The target is the helicase ATP-binding domain of human chromodomain-helicase-DNA-binding protein 9.

Target sequence: LFNWYNRRNCILADEMGLGKTIQSITFLYEILLTGIRGPFLIIAPLSTIANWEREFRTWTDINVVVYHGSLISRQMIQQYEMYFRDSQGRIIRGAYRFQAIITTFEMILGGCGELNAIEWRCVIIDEAHRLKNKNCKLLEGLKLMNLEHKVLLTGTPLQNTVEELFSLLHFLEPL

Starting binder sequence: MSLRERAVRGLGAVQADFLAQLRELARRYPDDARRRDEEFRRLLRGYRAAQIATLRREIAEAQ

Here is the predicted structure of the unmutated complex.
């Protein structure tokens, strides 16, 4: 209940014209406020990951996990931060300790089996213009993922090219 | 208005409409989690369809 008031501060920040990261987090948070659970996936450039994590923790009490880095780091995240486990240590399917994962384009491009195994409710893509520059490989990586719904949930600035719009359309409808 | 400006404006309008419907969903089914989830899935399908329609329209107008 008290953590709910901290989430209201995100709405005030939008009124002050603060950054698109805050707007995206507020958008996701409104979904969670309706009682809709994750898991949600955020794909962002490595250079912005720390800012996304900081903004999530500043404006929300959502359990967010940053998933990238060395094999050892990822194994620790898998072991302790992502799953509930039964008395035999086996992962309980369909139940996650987190509401959102923040990961990098590079993790998607490389084909991450752990992320492919999760049934994602929605995906948020930061800097969606990157779909244009790496559209074959990135889109192939996204097709391997178990996404219940592919939607664009961010207001990331578009470039002024029709090729970018084709890339976004192909992401949403790969026909 | 440029291609970018039209696309941003169109996608922004679709997003605002989705948020309005989402808030109405929360008011309509405050105690029925299963119904909220079913209706949310319907809203997401509509949101995706509206995004697709917006992108197709802007691509067609650019060509």
């Amino acid at each position: 209940l008290f953590n709910w008031y901290n989430r209201r501060n995100c709405i005030l920040a939008d009124e002050m014209g603060l950054g698109k990261t805050i707007q995206s987090i507020t958008f996701l948070y409104e979904i969670l406020l309706t009682g809709i659970r994750g898991p949600f996936l955020i794909i962002a450039p490595l250079s912005t990951i720390a800012n996304w994590e900081r903004e999530f923790r500043t404006w929300t009490d959502i359990n967010v996990v940053v998933y990238h880095g060395s094999l050892i780091s990822r194994q620790m995240i898998q072991q302790y931060e992502m799953y509930f486990r039964d008395s035999q240590g086996r992962i309980i399917r369909g139940a996650y300790r987190f509401q959102a994962i923040i990961t990098t384009f590079e993790m998607i491009l490389g084909g991450c089996g752990e992320l492919n195994a999760i049934e994602w409710r929605c995906v948020i893509i930061d800097e969606a213009h990157r779909l244009k520059n790496k559209n074959c490989k990135l889109l192939e990586g996204l097709k391997l993922m178990n996404l219940e719904h592919k939607v664009l949930l961010t207001g990331t600035p578009l470039q002024n090219t029709v090729e970018e719009l084709f890339s976004l359309l192909h992401f949403l409808e790969p026909l | 208005m440029s291609l970018r400006e039209r696309a941003v404006r169109g996608l922004g309008a679709v997003q605002a409409d989705f948020l309005a419907q989402l808030r109405e969903l929360a008011r309509r089914y405050p105690d029925d989690a299963r119904r909220r989830d079913e209706e949310f899935r319907r809203l997401l399908r509509g949101y995706r369809a509206a995004q697709i329609a917006t992108l197709r329209r802007e691509i067609a107008e650019a060509q």

All structures and effects described here come from a computer model, and real binding may differ.

Is this binder improved by A7V? Binder residue A7, in the first helix, only grazes the target's L158 and L165.

Prediction: It appears not; little changes. Valine rests against L165, while the binder's L3 loses touch with the target's V162, so the gain and loss may cancel. The starting design remains the baseline.

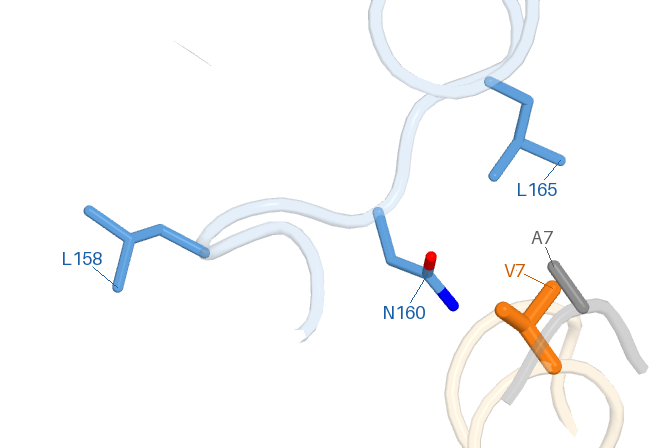
A7V near target residues L158, N160 and L165, with the old side chain in gray, the new one in orange and the target in blue. Throughout, dashed lines are the polar contacts of just the one model drawn; some don't hold up in repeat predictions, and the text doesn't count them.

L22Y: good idea or bad idea for binding? L22, in the binder's first helix, lies against the target's E30, I31 and T34.

Prediction: Bad idea; binding drops sharply. The model cannot place this binder with confidence, so there are no reliable contacts to read. The tyrosine ring may be too bulky for the space. The baseline keeps leucine.

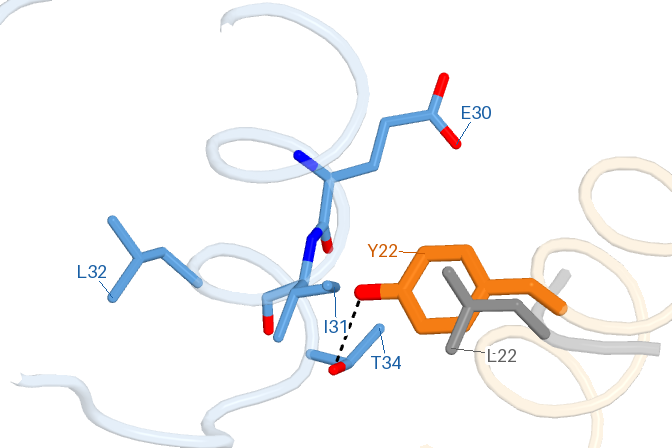
L22Y with target residues E30, I31, L32 and T34.

Could L44F boost affinity for the target? L44, in the binder's second helix, touches the target's C122 and H149.

Prediction: Yes, it likely boosts binding. Phenylalanine meets the target's C10 instead. A larger nonpolar surface may help, though the change of partners leaves the cause uncertain. L44F enters the baseline.

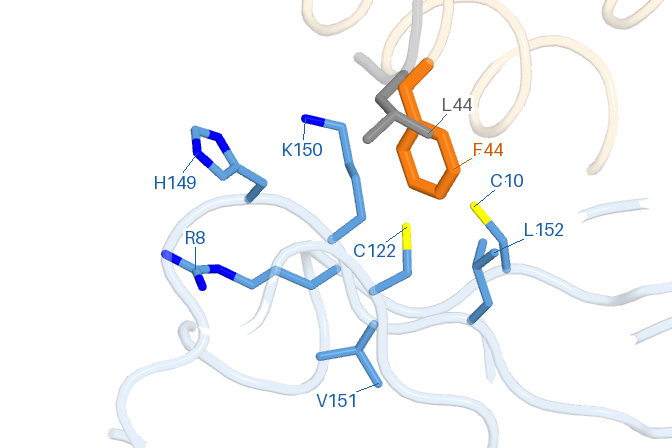
L44F with target residues including C10, C122, H149 and V151.

Is the binder improved by F44M/R48E? F44 touches the target's C10. The binder's R48, a turn further along, leans on the target's R7 and C10 and hydrogen-bonds to the backbone of R7 and L172, placing its positive charge near that of R7.

Prediction: It appears so. M44 settles against H149, while E48 forms a salt bridge with the target's R8 and a hydrogen bond to the backbone of N9. Trading repulsion for attraction is a plausible reason, but this trial cannot separate the mutations. Both join the baseline.

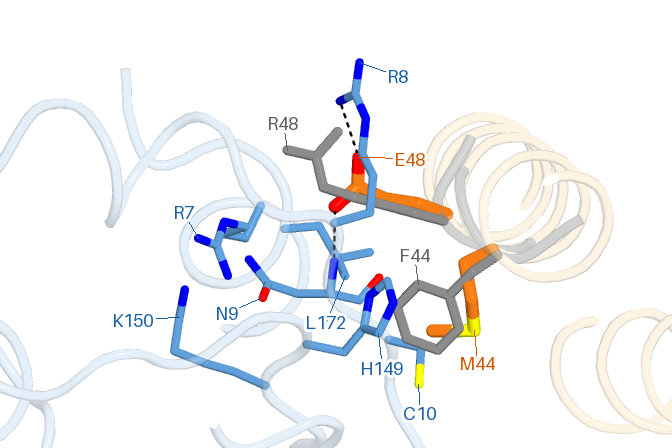
F44M/R48E with target residues including R7, R8, N9, C10 and H149.

F40M/R45W: good or bad for binding? In the binder's second helix, F40 rests on the target's I31 and I36, and R45 lies along its R8.

Prediction: Bad; binding weakens. M40 and W45 keep the same partners, so the contacts do not explain the loss. Flexible methionine may fit the isoleucines less well than a ring, or tryptophan may suit this spot poorly. Neither is kept.

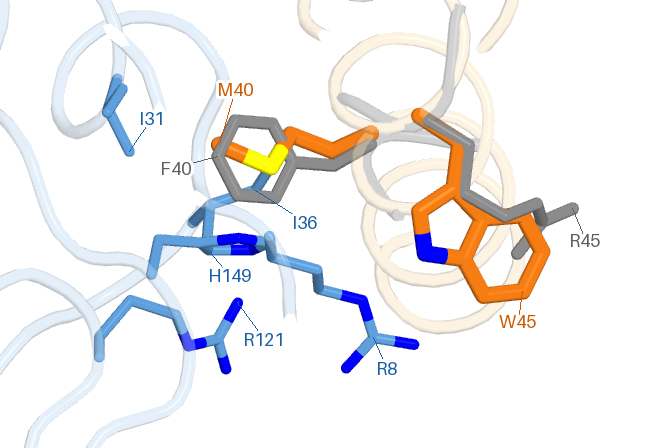
F40M/R45W with target residues R8, I31, I36, R121 and H149.

Could L25R strengthen the binder's hold? L25, in its first helix, touches the target's T34.

Prediction: No, binding likely stays level. Arginine finds no lasting partner, and the binder's L22 loses contact with the target's E30. This suggests that position 25 contributes little. The baseline is unchanged.

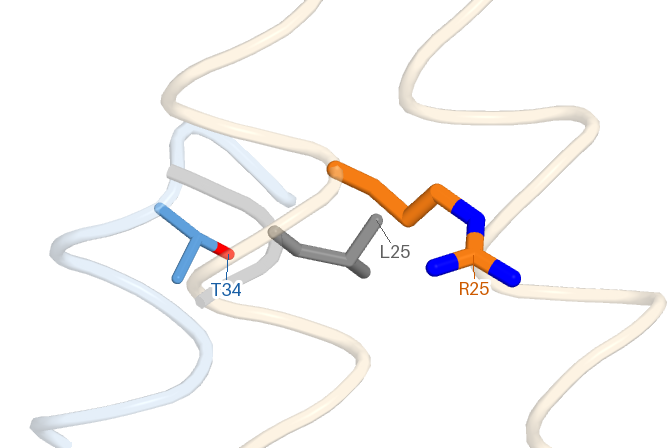
L25R beside target residue T34.

Is the binder improved by V14A/Q51M? V14, in the first helix, makes no consistent contact with the target. Q51, in the second, touches the target's C10 and I11 and hydrogen-bonds to the backbone of I11.

Prediction: It appears so. A14 also stays clear of the target, while M51 nestles against its V151, L152 and L172. A nonpolar side chain among nonpolar neighbors could explain the gain, though an indirect effect of V14A cannot be excluded. Both mutations enter the baseline.

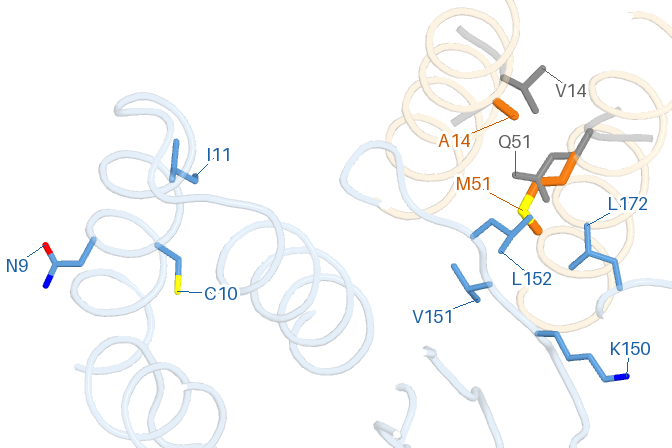
V14A/Q51M with target residues including C10, I11, V151, L152 and L172.

M44F: good idea or bad idea? The binder's M44 sits against the target's H149.

Prediction: Neither, really; binding holds steady. The restored ring reaches the target's F27, C122, H149 and V151, yet the wider contact brings no clear benefit. This hints that R48E drove the earlier F44M/R48E gain, although the binder has changed since then. Methionine stays.

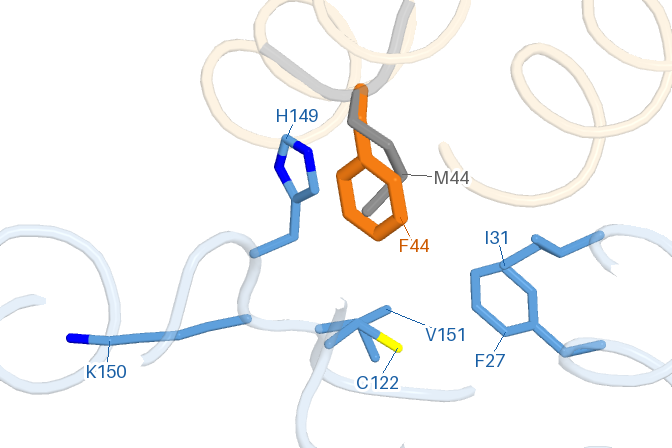
M44F with target residues including F27, C122, H149 and V151.

Could L22V raise affinity? The binder's L22 spans the target's E30, I31 and T34.

Prediction: No, it likely reduces binding. Valine keeps I31 and T34 but falls short of E30, and the binder's L25 slips off T34. Since tyrosine also fares poorly, this spot seems to need something of leucine's size and shape. The baseline retains L22.

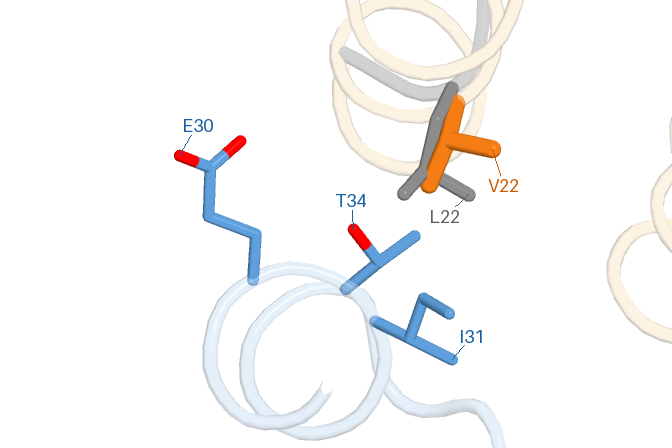
L22V with target residues E30, I31 and T34.

Is the binder improved by Q15T? Q15, in its first helix, brushes the target's F27, L153 and T154.

Prediction: It appears not; binding is much the same. Threonine sits against F27, while the binder's L25 loses the target's T34. These changes may be too small to matter, and the baseline stands.

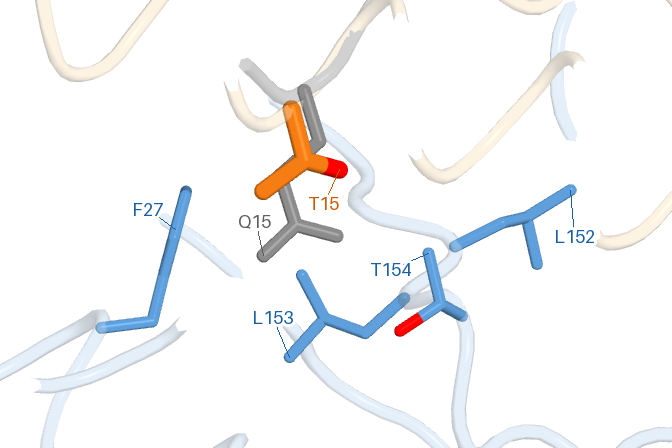
Q15T with target residues F27, L152, L153 and T154.

R41M: good or bad for binding? R41, in the binder's second helix, forms a salt bridge with the target's E148, although it also lies near the positively charged R121.

Prediction: Bad; affinity falls. Methionine only skims E148 and H149. The binder's L25 and M51 also lose contact with the target's T34 and V151, respectively. The salt bridge is probably worth more than relief from the nearby like charge, and R41 stays.

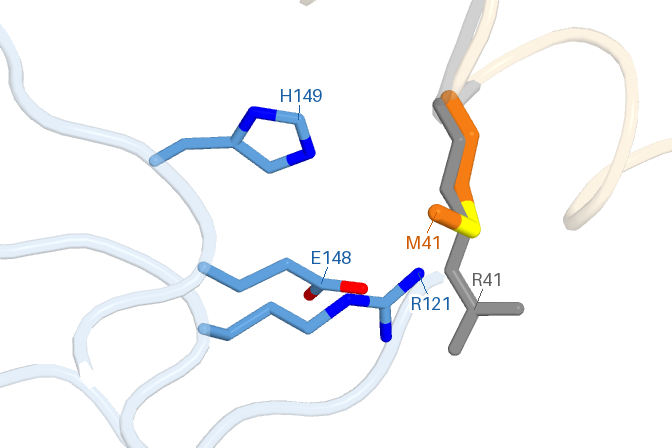
R41M with target residues R121, E148 and H149.

Could R4K boost affinity? R4, near the start of the binder, lies against the target's L158 and N160 and makes a backbone hydrogen bond with N160.

Prediction: No, binding likely stays level. Lysine preserves these interactions, which suggests that either long, positive side chain will serve. The baseline keeps arginine.

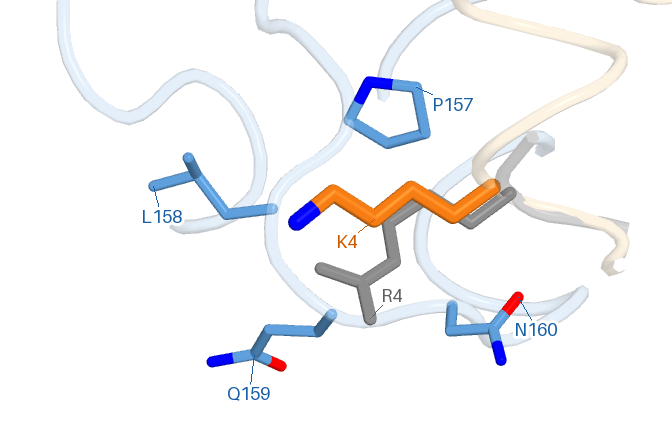
R4K with target residues P157, L158, Q159 and N160.

Is the binder improved by E48M/L55V? Both positions are in its second helix. In the current baseline, E48 rests on the target's H149 and hydrogen-bonds to it and to the backbone of K150. L55 touches the target's L168 and L169.

Prediction: It appears not; binding worsens greatly. M48 lies against K150 and V151 without those hydrogen bonds, and V55 touches L165 and L169 but misses L168. Farther away, the binder's L3 lets go of the target's N160 and T161. Lost polar bonds and a shorter nonpolar side chain could each contribute, and neither mutation is adopted.

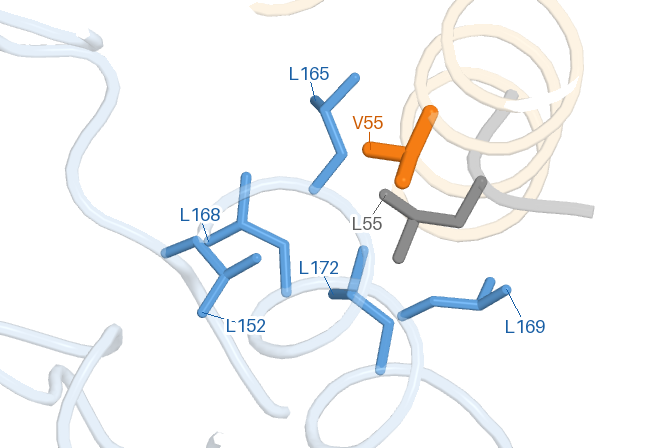
L55V with target residues L152, L165, L168, L169 and L172.

Y47F/I52R: good idea or bad idea? In the binder's second helix, Y47 touches the target's F27 and V151 and hydrogen-bonds to the backbone of L152. I52 lies against the target's L169, L172 and E173.

Prediction: Neither; binding holds steady. F47 keeps the ring contacts but lacks the hydroxyl for the hydrogen bond. R52 retains isoleucine's partners, reaches P174 and bonds to the backbone of L172. The effects may offset each other, or both may be small. The baseline is unchanged.

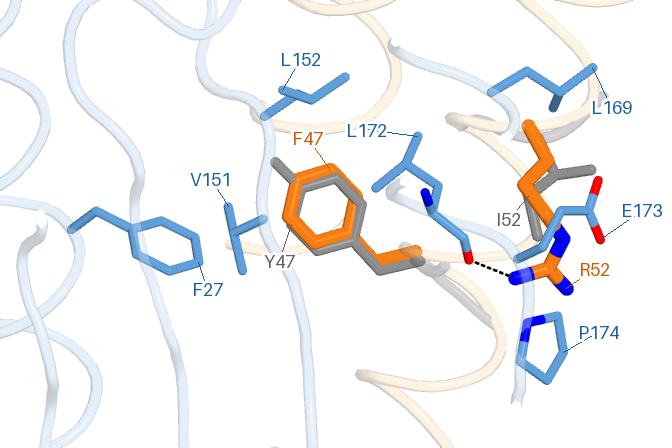
Y47F/I52R with target residues including F27, V151, L152, L172 and P174.

Could L25I/R41I strengthen binding? The binder's L25 touches the target's T34, and its R41 pairs with E148 close to R121.

Prediction: No, it likely reduces binding. I25 only grazes T34, I41 scarcely reaches E148 and H149, and the binder's V8 loses the target's L158. Given that R41M alone is unfavorable and L25R is tolerated, the missing salt bridge is the likelier cause. Neither mutation is kept.

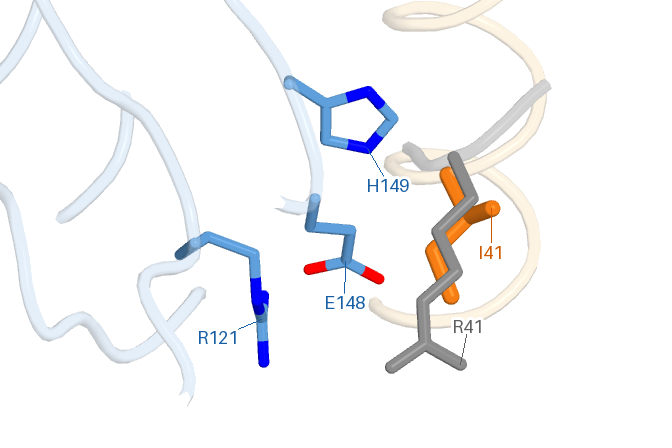
R41I with target residues R121, E148 and H149.

Is the binder improved by L55Y? The binder's L55 rests on the target's L168 and L169.

Prediction: It appears not; binding worsens. Tyrosine reaches L152, L165, L168 and L172 but leaves L169. The binder's V8 and Y47 also lose the target's L158 and V151, respectively. The bulky, polar-tipped ring may disturb the fit along this leucine-rich surface. The baseline keeps L55.

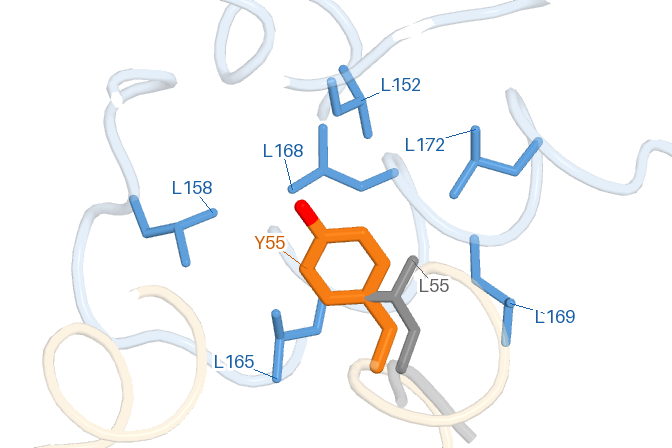
L55Y with target residues including L152, L165, L168, L169 and L172.

The best design overall carries V14A/L44M/R48E/Q51M relative to the start. It is predicted to bind far better than the starting binder, with a confidently modelled interface.

Final binder sequence: MSLRERAVRGLGAAQADFLAQLRELARRYPDDARRRDEEFRRLMRGYEAAMIATLRREIAEAQ

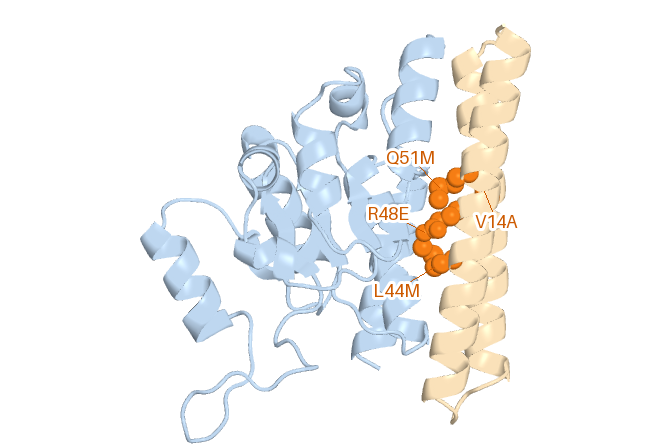
The final complex, with the target in pale blue, the binder in pale orange and side chains that differ from the start as orange spheres.

The predictions favor a binder that covers the target's nonpolar surfaces with well-fitted side chains. In the first helix, that means leucine at 22 against the target's E30, I31 and T34, with binder residues F18 and L19 covering the target's F27, and L3 and R4 holding the loop around its N160. In the second helix, it means F40 on the target's I31 and I36, methionine or phenylalanine at 44, and an aromatic ring at 47. Methionine at 51 faces the target's V151, L152 and L172, and leucine at 55 faces its L168 and L169, with the binder's I52 and I59 alongside.

Among polar residues, the predictions favor arginine at 41 to pair with the target's E148, and glutamate at 48 near its H149 and K150. The support for E48, M51 and F40 comes from paired mutations and is less certain. Binder positions 4, 7, 15 and 25 tolerate the substitutions tried. The changes to avoid are tyrosine at 22 or 55, valine at 22, nonpolar replacements for R41, and the pairs F40M/R45W and E48M/L55V.